# Nanobody variants against a Methanosphaera pseudomurein-binding protein

Target, pseudomurein-binding protein: MKIKKEVKKELTKEEYSDFIKKVISINEKQKSMPSYVMIDDVKIYKNEYIEAIENVNKFILENGRHPETITIYVKRRRK

Starting nanobody (both chains numbered sequentially): EVQLLESGGGLVQPGGSLRLSCAASGFSFIVLVMSWVRQAPGKGPEWVSGITGDGSATYYADSVKGRFTISRDNSKNTLYLQMNSLRAEDTAVYYCARLTYGLDGFKIDYRGQGTLVTVSS

Predicted complex (target, then binder):
């Protein structure tokens, strides 16, 4: 019922699993989260991918299975 | 160099309480699902509780619901388990675990050395 969010990208299970593992790997190497990641030449900023990752994890904790797809939403400018 | 270090275990009487801590290093904690897993003598591992990266969602095994509370402090890279109304059946080594994706759900990526909780008269 609230404001419809603008879709940036929709990912299959394989796609979001790969991107999340990539984010985690970079986090381990540099001890901080990357400012963005690339998925199919689309730049996904930190506040965008954090929200997506949290949504995947909540789904799994609630349902005991992986979501078949997820949506990454555009997040407006961050400070 | 990922490390997870549990502490806070010990001997406690039934009905007592303990608070476990897990200090994480070698990675930023902020988006990772963390969990507590326990292993009683002669048994396989049992998932106890899990928590999302921002702490907004928590999960508990039925055997501990209402008695245990998982929490995290991301500024300290630390995970906690408050255990109340302890029972003899809660006796186990408790492990802090970082989760990654398995085939259906999560699997343990890293775990610490564990901290022993003994609930005994």
């Amino acid at each position: 019922m609230k404001i419809k969010k603008e879709v940036k990208k929709e990912l299959t299970k394989e796609e979001y699993s790969d991107f999340i593992k990539k984010v985690i790997s970079i986090n381990e190497k540099q001890k901080s989260m990357p400012s963005y990641v690339m998925i199919d030449d689309v730049k996904i900023y930190k506040n965008e991918y954090i929200e997506a990752i949290e949504n995947v994890n909540k789904f799994i904790l609630e349902n005991g299975r992986h979501p078949e797809t997820i949506t990454i939403y555009v997040k407006r400018r961050r400070k | 160099e990922v490390q997870l270090l549990e502490s806070g275990g010990g001997l406690v009487q039934p009905g007592g309480s303990l608070r476990l801590s897990c200090a994480a290093s070698g990675f930023s904690f902020i988006v990772l699902v963390m969990s507590w897993v326990r292993q009683a003598p002669g048994k396989g591992p049992e998932w106890v509780s899990g928590i999302t990266g921002d702490g907004s969602a928590t999960y508990y095994a039925d055997s501990v619901k209402g008695r245990f509370t998982i929490s995290r402090d991301n500024s300290k890279n630390t995970l906690y388990l408050q255990m109340n109304s302890l029972r003899a059946e809660d006796t186990a080594v408790y492990y802090c675990a970082r989760l990654t994706y398995g085939l259906d759900g999560f699997k343990i990526d890293y775990r610490g050395q564990g901290t022993l909780v003994t609930v005994s008269s």

All structures and outcomes here are computed predictions, with no experimental check.

## Step 1: D54L + G105S

D54L + G105S came out ahead of the start in the prediction and was carried forward. In the binder's CDR2, D54 had sat beside the target's similarly negative E54. Leucine kept the backbone hydrogen bond, reached target I50 and presumably relieved the repulsion. In CDR3, S105 lost glycine's backbone bond to target H66. The pose also shifted, and neither mutation was isolated.

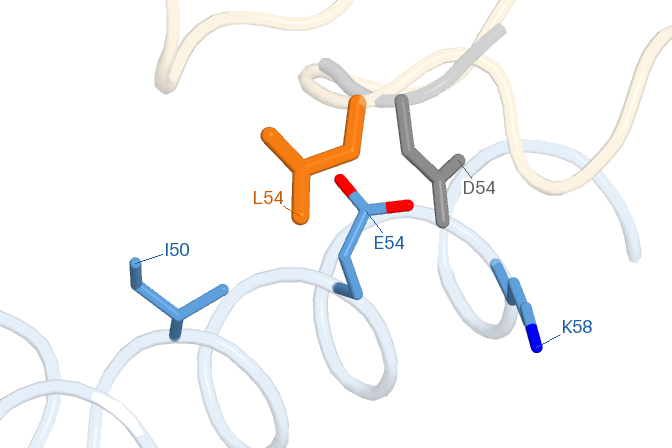
D54L near target I50 and E54, with the old side chain gray, the new one orange and target residues blue. Only one of the repeated predictions is pictured each time, with dashes for its possible hydrogen bonds; the discussion ignores those that don't recur across predictions.

## Step 2: T52H + S105Y + F106H

T52H + S105Y + F106H ranked far lower than the best design so far. Binder T52 had hydrogen-bonded to target E54, and F106 had rested against target I60 and the neighboring loop. The variant could not be placed reliably, leaving its contacts unknown.

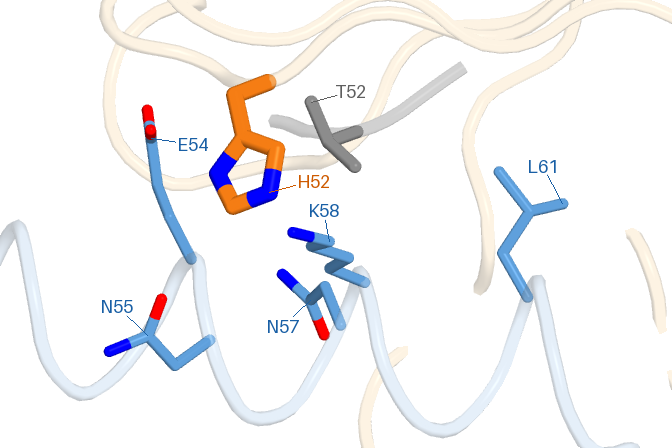
T52H beside target E54, N57 and K58.

## Step 3: T52K + A57Q

T52K + A57Q badly underperformed in silico, with no dependable pose. Binder T52 and A57 had both touched target K58. Longer side chains may have crowded this spot, and lysine may have repelled K58.

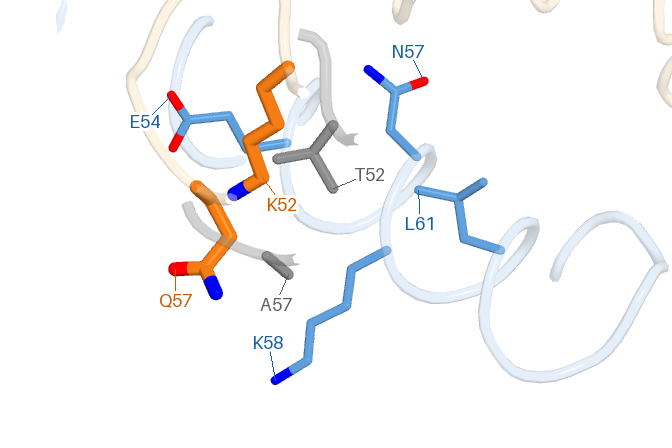
T52K + A57Q near target E54, K58 and L61.

## Step 4: S28A + S105G

S28A + S105G was predicted to bind much more tightly and became the best design so far. In CDR1, A28 traded serine's hydrogen bond to target N27 for packing against N27 and M33. The restored G105 regained its backbone bond to target H66, perhaps through glycine's flexibility. Either mutation could account for the gain.

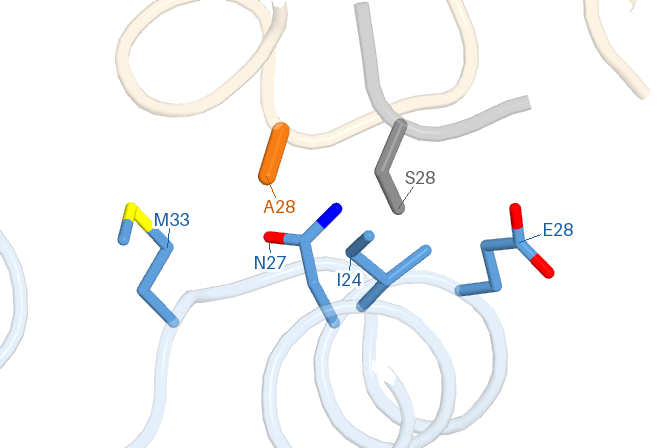
S28A beside target N27 and M33.

## Step 5: G53I + F106T

G53I + F106T fell far behind the step 4 design in the prediction. Binder F106 had covered target N57, I60 and L61, whereas threonine reached only I60. The new isoleucine added contacts with target I53 and E54, but the pose moved and binder V31 lost its backbone bond to target N57.

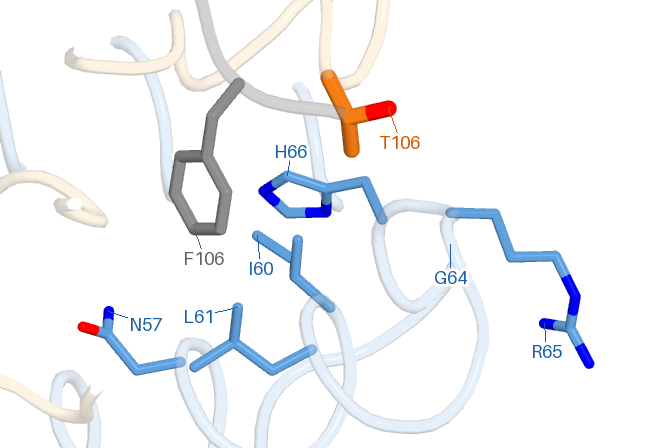
F106T facing target N57, I60 and L61.

## Step 6: A57I + D104Q + F106I

A57I + D104Q + F106I ranked much lower. Binder I57 gained target L61, but I106 retained only target I60, and Q104 lost the backbone bond to target R65. Binder Y101 and G105 also let go of target H66, suggesting that CDR3 had loosened.

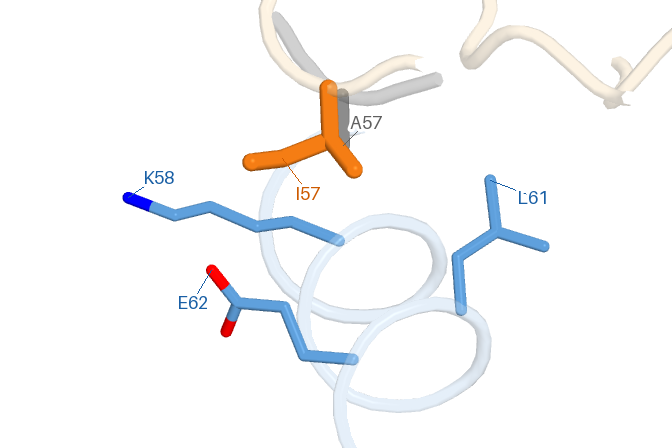
A57I near target K58, L61 and E62.

## Step 7: T52S + Y59F

T52S + Y59F ranked about level and was not kept. Serine preserved the hydrogen bond to target E54 without threonine's packing on N57 and K58, so a small hydroxyl side chain may suffice. Binder F59 only grazed target L61, where tyrosine had packed.

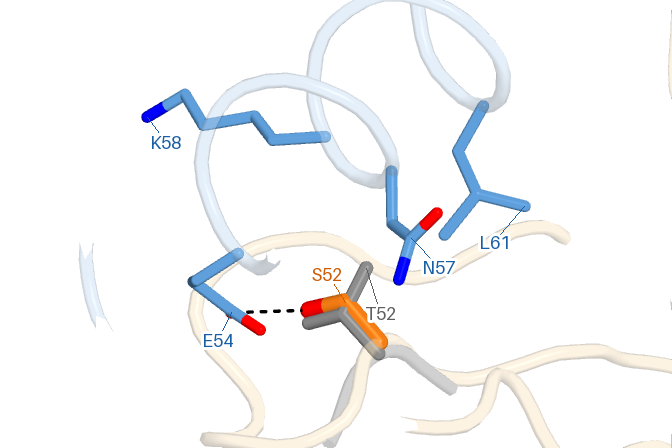
T52S beside target E54, N57 and K58.

## Step 8: L54R + A57S + F106L

L54R + A57S + F106L was predicted to bind more weakly. Binder R54 kept leucine's contacts without forming a salt bridge to target E54, and S57 added a hydrogen bond to target E62. Binder L106 lost target N57 and L61, a plausible but unisolated cause.

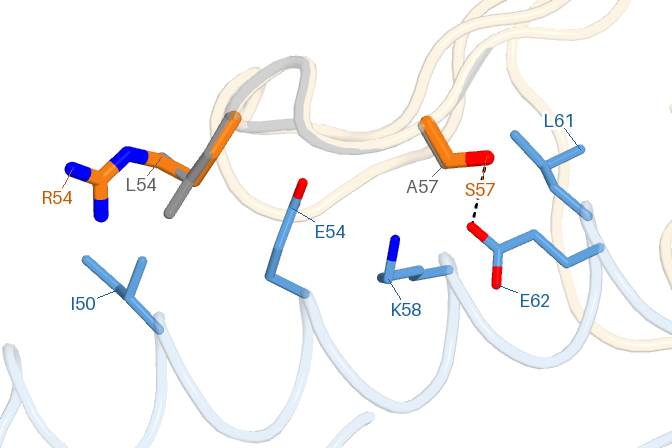
A57S + L54R near target I50, E54, K58 and E62.

## Step 9: L54Y + S56E

L54Y + S56E underperformed by a wide margin in silico. Tyrosine made the same contacts as leucine. Binder E56, however, lost serine's side-chain bond to target E54 and backbone bond to target K58, and its negative charge probably repelled E54.

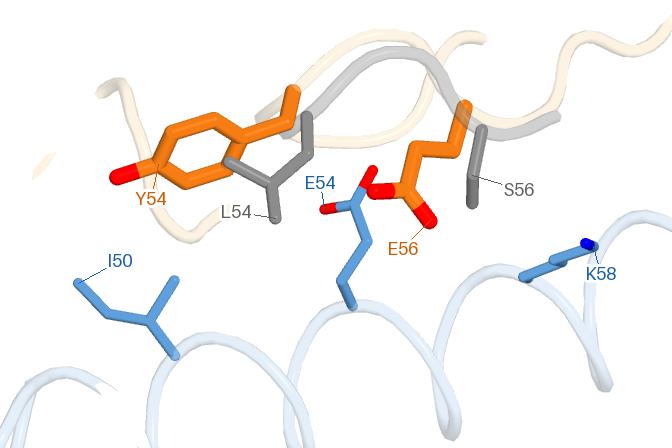
L54Y + S56E against target I50, E54 and K58.

## Step 10: S56T + G102N

S56T + G102N left the ranking essentially unchanged and was not carried forward. Threonine retained a hydroxyl and the bonds to target E54, though not the bond to K58. Binder N102 maintained the backbone bond to target H66.

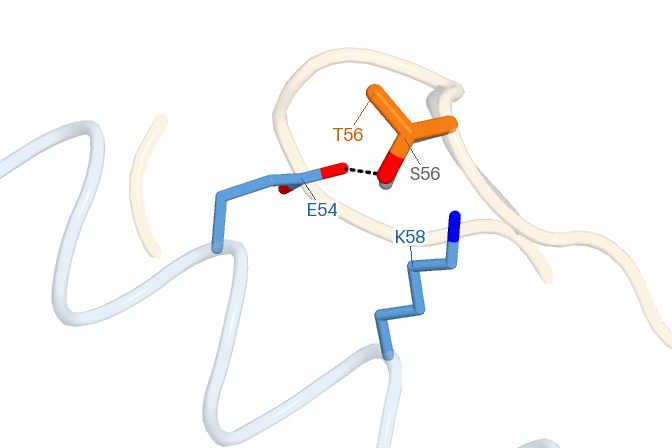
S56T beside target E54 and K58.

## Step 11: L54P + G55K

L54P + G55K came out far behind in the prediction. Binder K55 formed a salt bridge with target E51, but binder positions 53, 54 and 55 all lost their backbone bonds to target E54. Proline lacks an amide hydrogen and may also have distorted the turn.

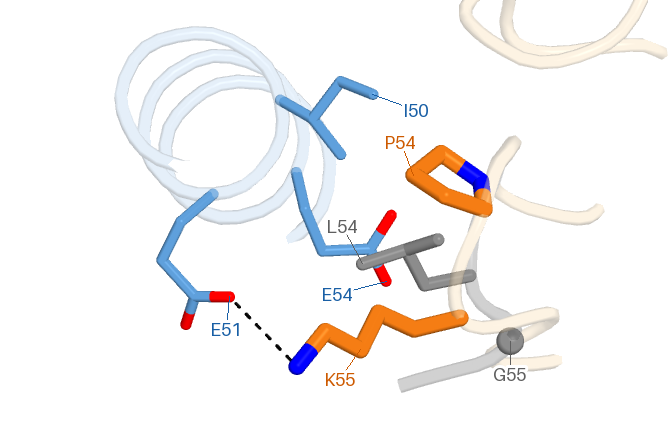
L54P + G55K near target I50, E51 and E54.

## Step 12: G53D + G55S + A57I

G53D + G55S + A57I was predicted to bind far more weakly. Binder D53 hydrogen-bonded to target N57 but brought a like charge next to target E54, to which S55 lost glycine's backbone bond. These costs may have outweighed binder I57's added contact with target L61.

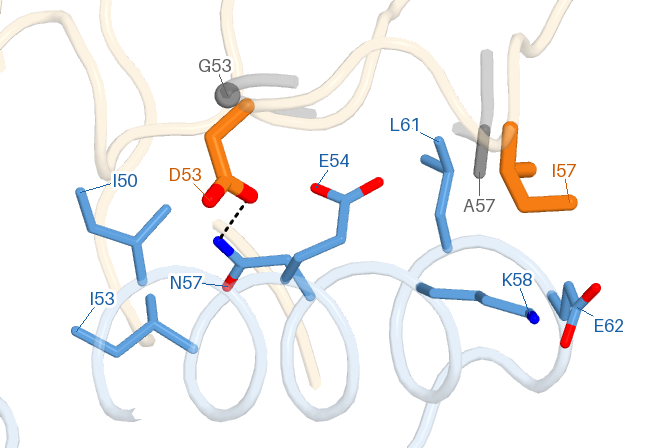
A57I + G53D along target E54, N57, K58 and L61.

## Step 13: G53V + L54N

With G53V + L54N, the design ranked far lower. Both positions kept their backbone bonds to target E54, but polar asparagine gave up leucine's hydrophobic contact with target I50. Valine may also have strained a turn suited to glycine.

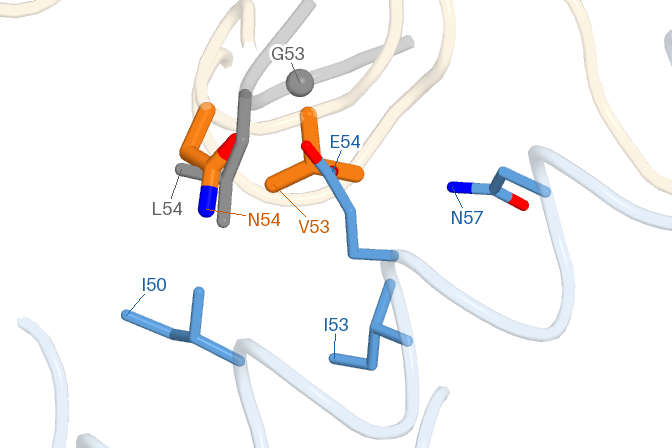
L54N + G53V near target I50, I53 and E54.

## Step 14: T52Y + F106S

T52Y + F106S underperformed severely in silico and yielded no trustworthy pose. Tyrosine was possibly too bulky for threonine's place beside target E54, while serine removed the ring that had covered target N57, I60 and L61.

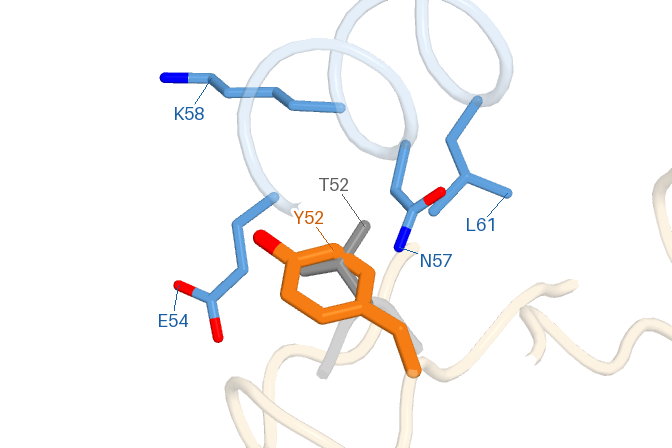
T52Y beside target E54, N57 and K58.

## Step 15: V31L + L32S + G55R

V31L + L32S + G55R outperformed the step 4 design in silico and became the best design so far. Binder V31 had touched target I53 and made a backbone bond to N57. Leucine lost that bond but spanned target M33, I50 and I53, plausibly filling this hydrophobic patch better. Binder S32 gave up only a marginal contact with target I24, and R55 lost glycine's bond to target E54. No mutation can be credited alone.

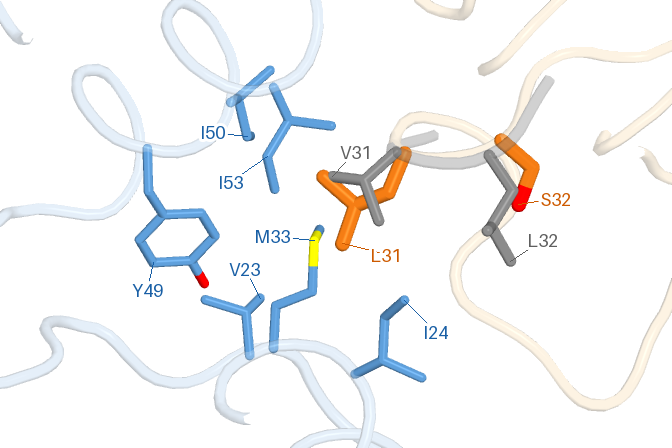
V31L + L32S near target I24, M33, I50 and I53.

## Step 16: T52R + Y59Q + G105P

T52R + Y59Q + G105P ranked far below the step 15 design, with no reliable placement. The replaced residues had engaged target E54, L61 and H66, respectively. Arginine's bulk and proline's rigid backbone are both possible causes.

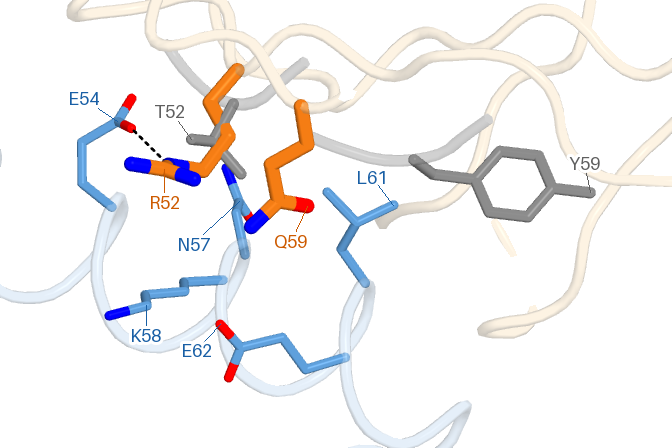
T52R + Y59Q near target E54, N57 and L61.

## Step 17: I51W + T52D + G53N

I51W + T52D + G53N finished far behind in the prediction, without a credible pose to explain why. Binder I51 had hardly met the target, but T52 and G53 had both bonded to target E54, which aspartate might repel.

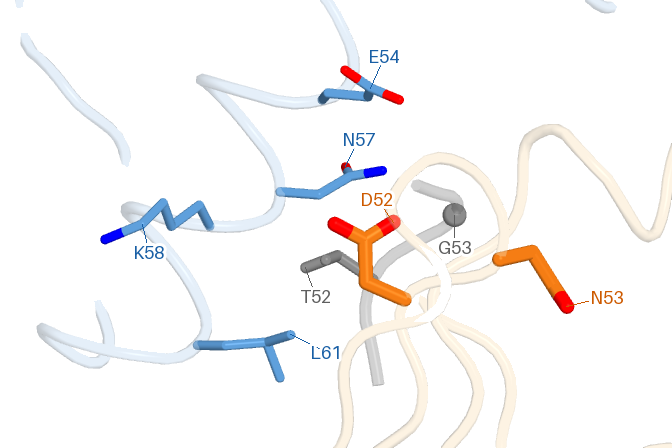
T52D + G53N beside target E54, N57 and K58.

## What this target wants from a binder

The best design overall came from step 15. It carried S28A + V31L + L32S + D54L + G55R and ranked far higher than the start.

Final sequence: EVQLLESGGGLVQPGGSLRLSCAASGFAFILSVMSWVRQAPGKGPEWVSGITGLRSATYYADSVKGRFTISRDNSKNTLYLQMNSLRAEDTAVYYCARLTYGLDGFKIDYRGQGTLVTVSS

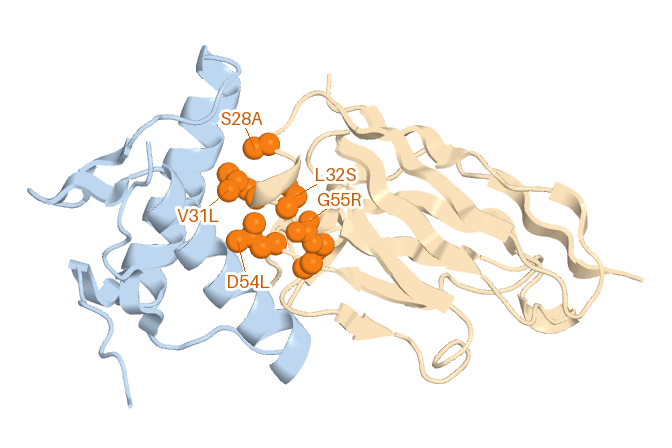
The final complex, with the target pale blue, the binder pale orange and side chains that differ from the start as orange spheres.

The predictions favored a CDR2 that surrounded target E54 with hydrogen bonds, using small hydroxyl side chains at binder 52 and 56 and the backbone of G53 and L54. They also favored hydrophobic cover for target M33, I50 and I53, supplied by binder A28, I30, L31 and L54. In CDR3, aromatic Y101 and F106 lay against target N57 and I60, while the backbones of G102 and G105 held target H66.

Since mutations came in groups, the cautions are inferences. The predictions disfavored acidic residues near target E54 and, in the binder, bulk at 52, replacement of G53, proline at 54 or 105, and loss of phenylalanine at 106.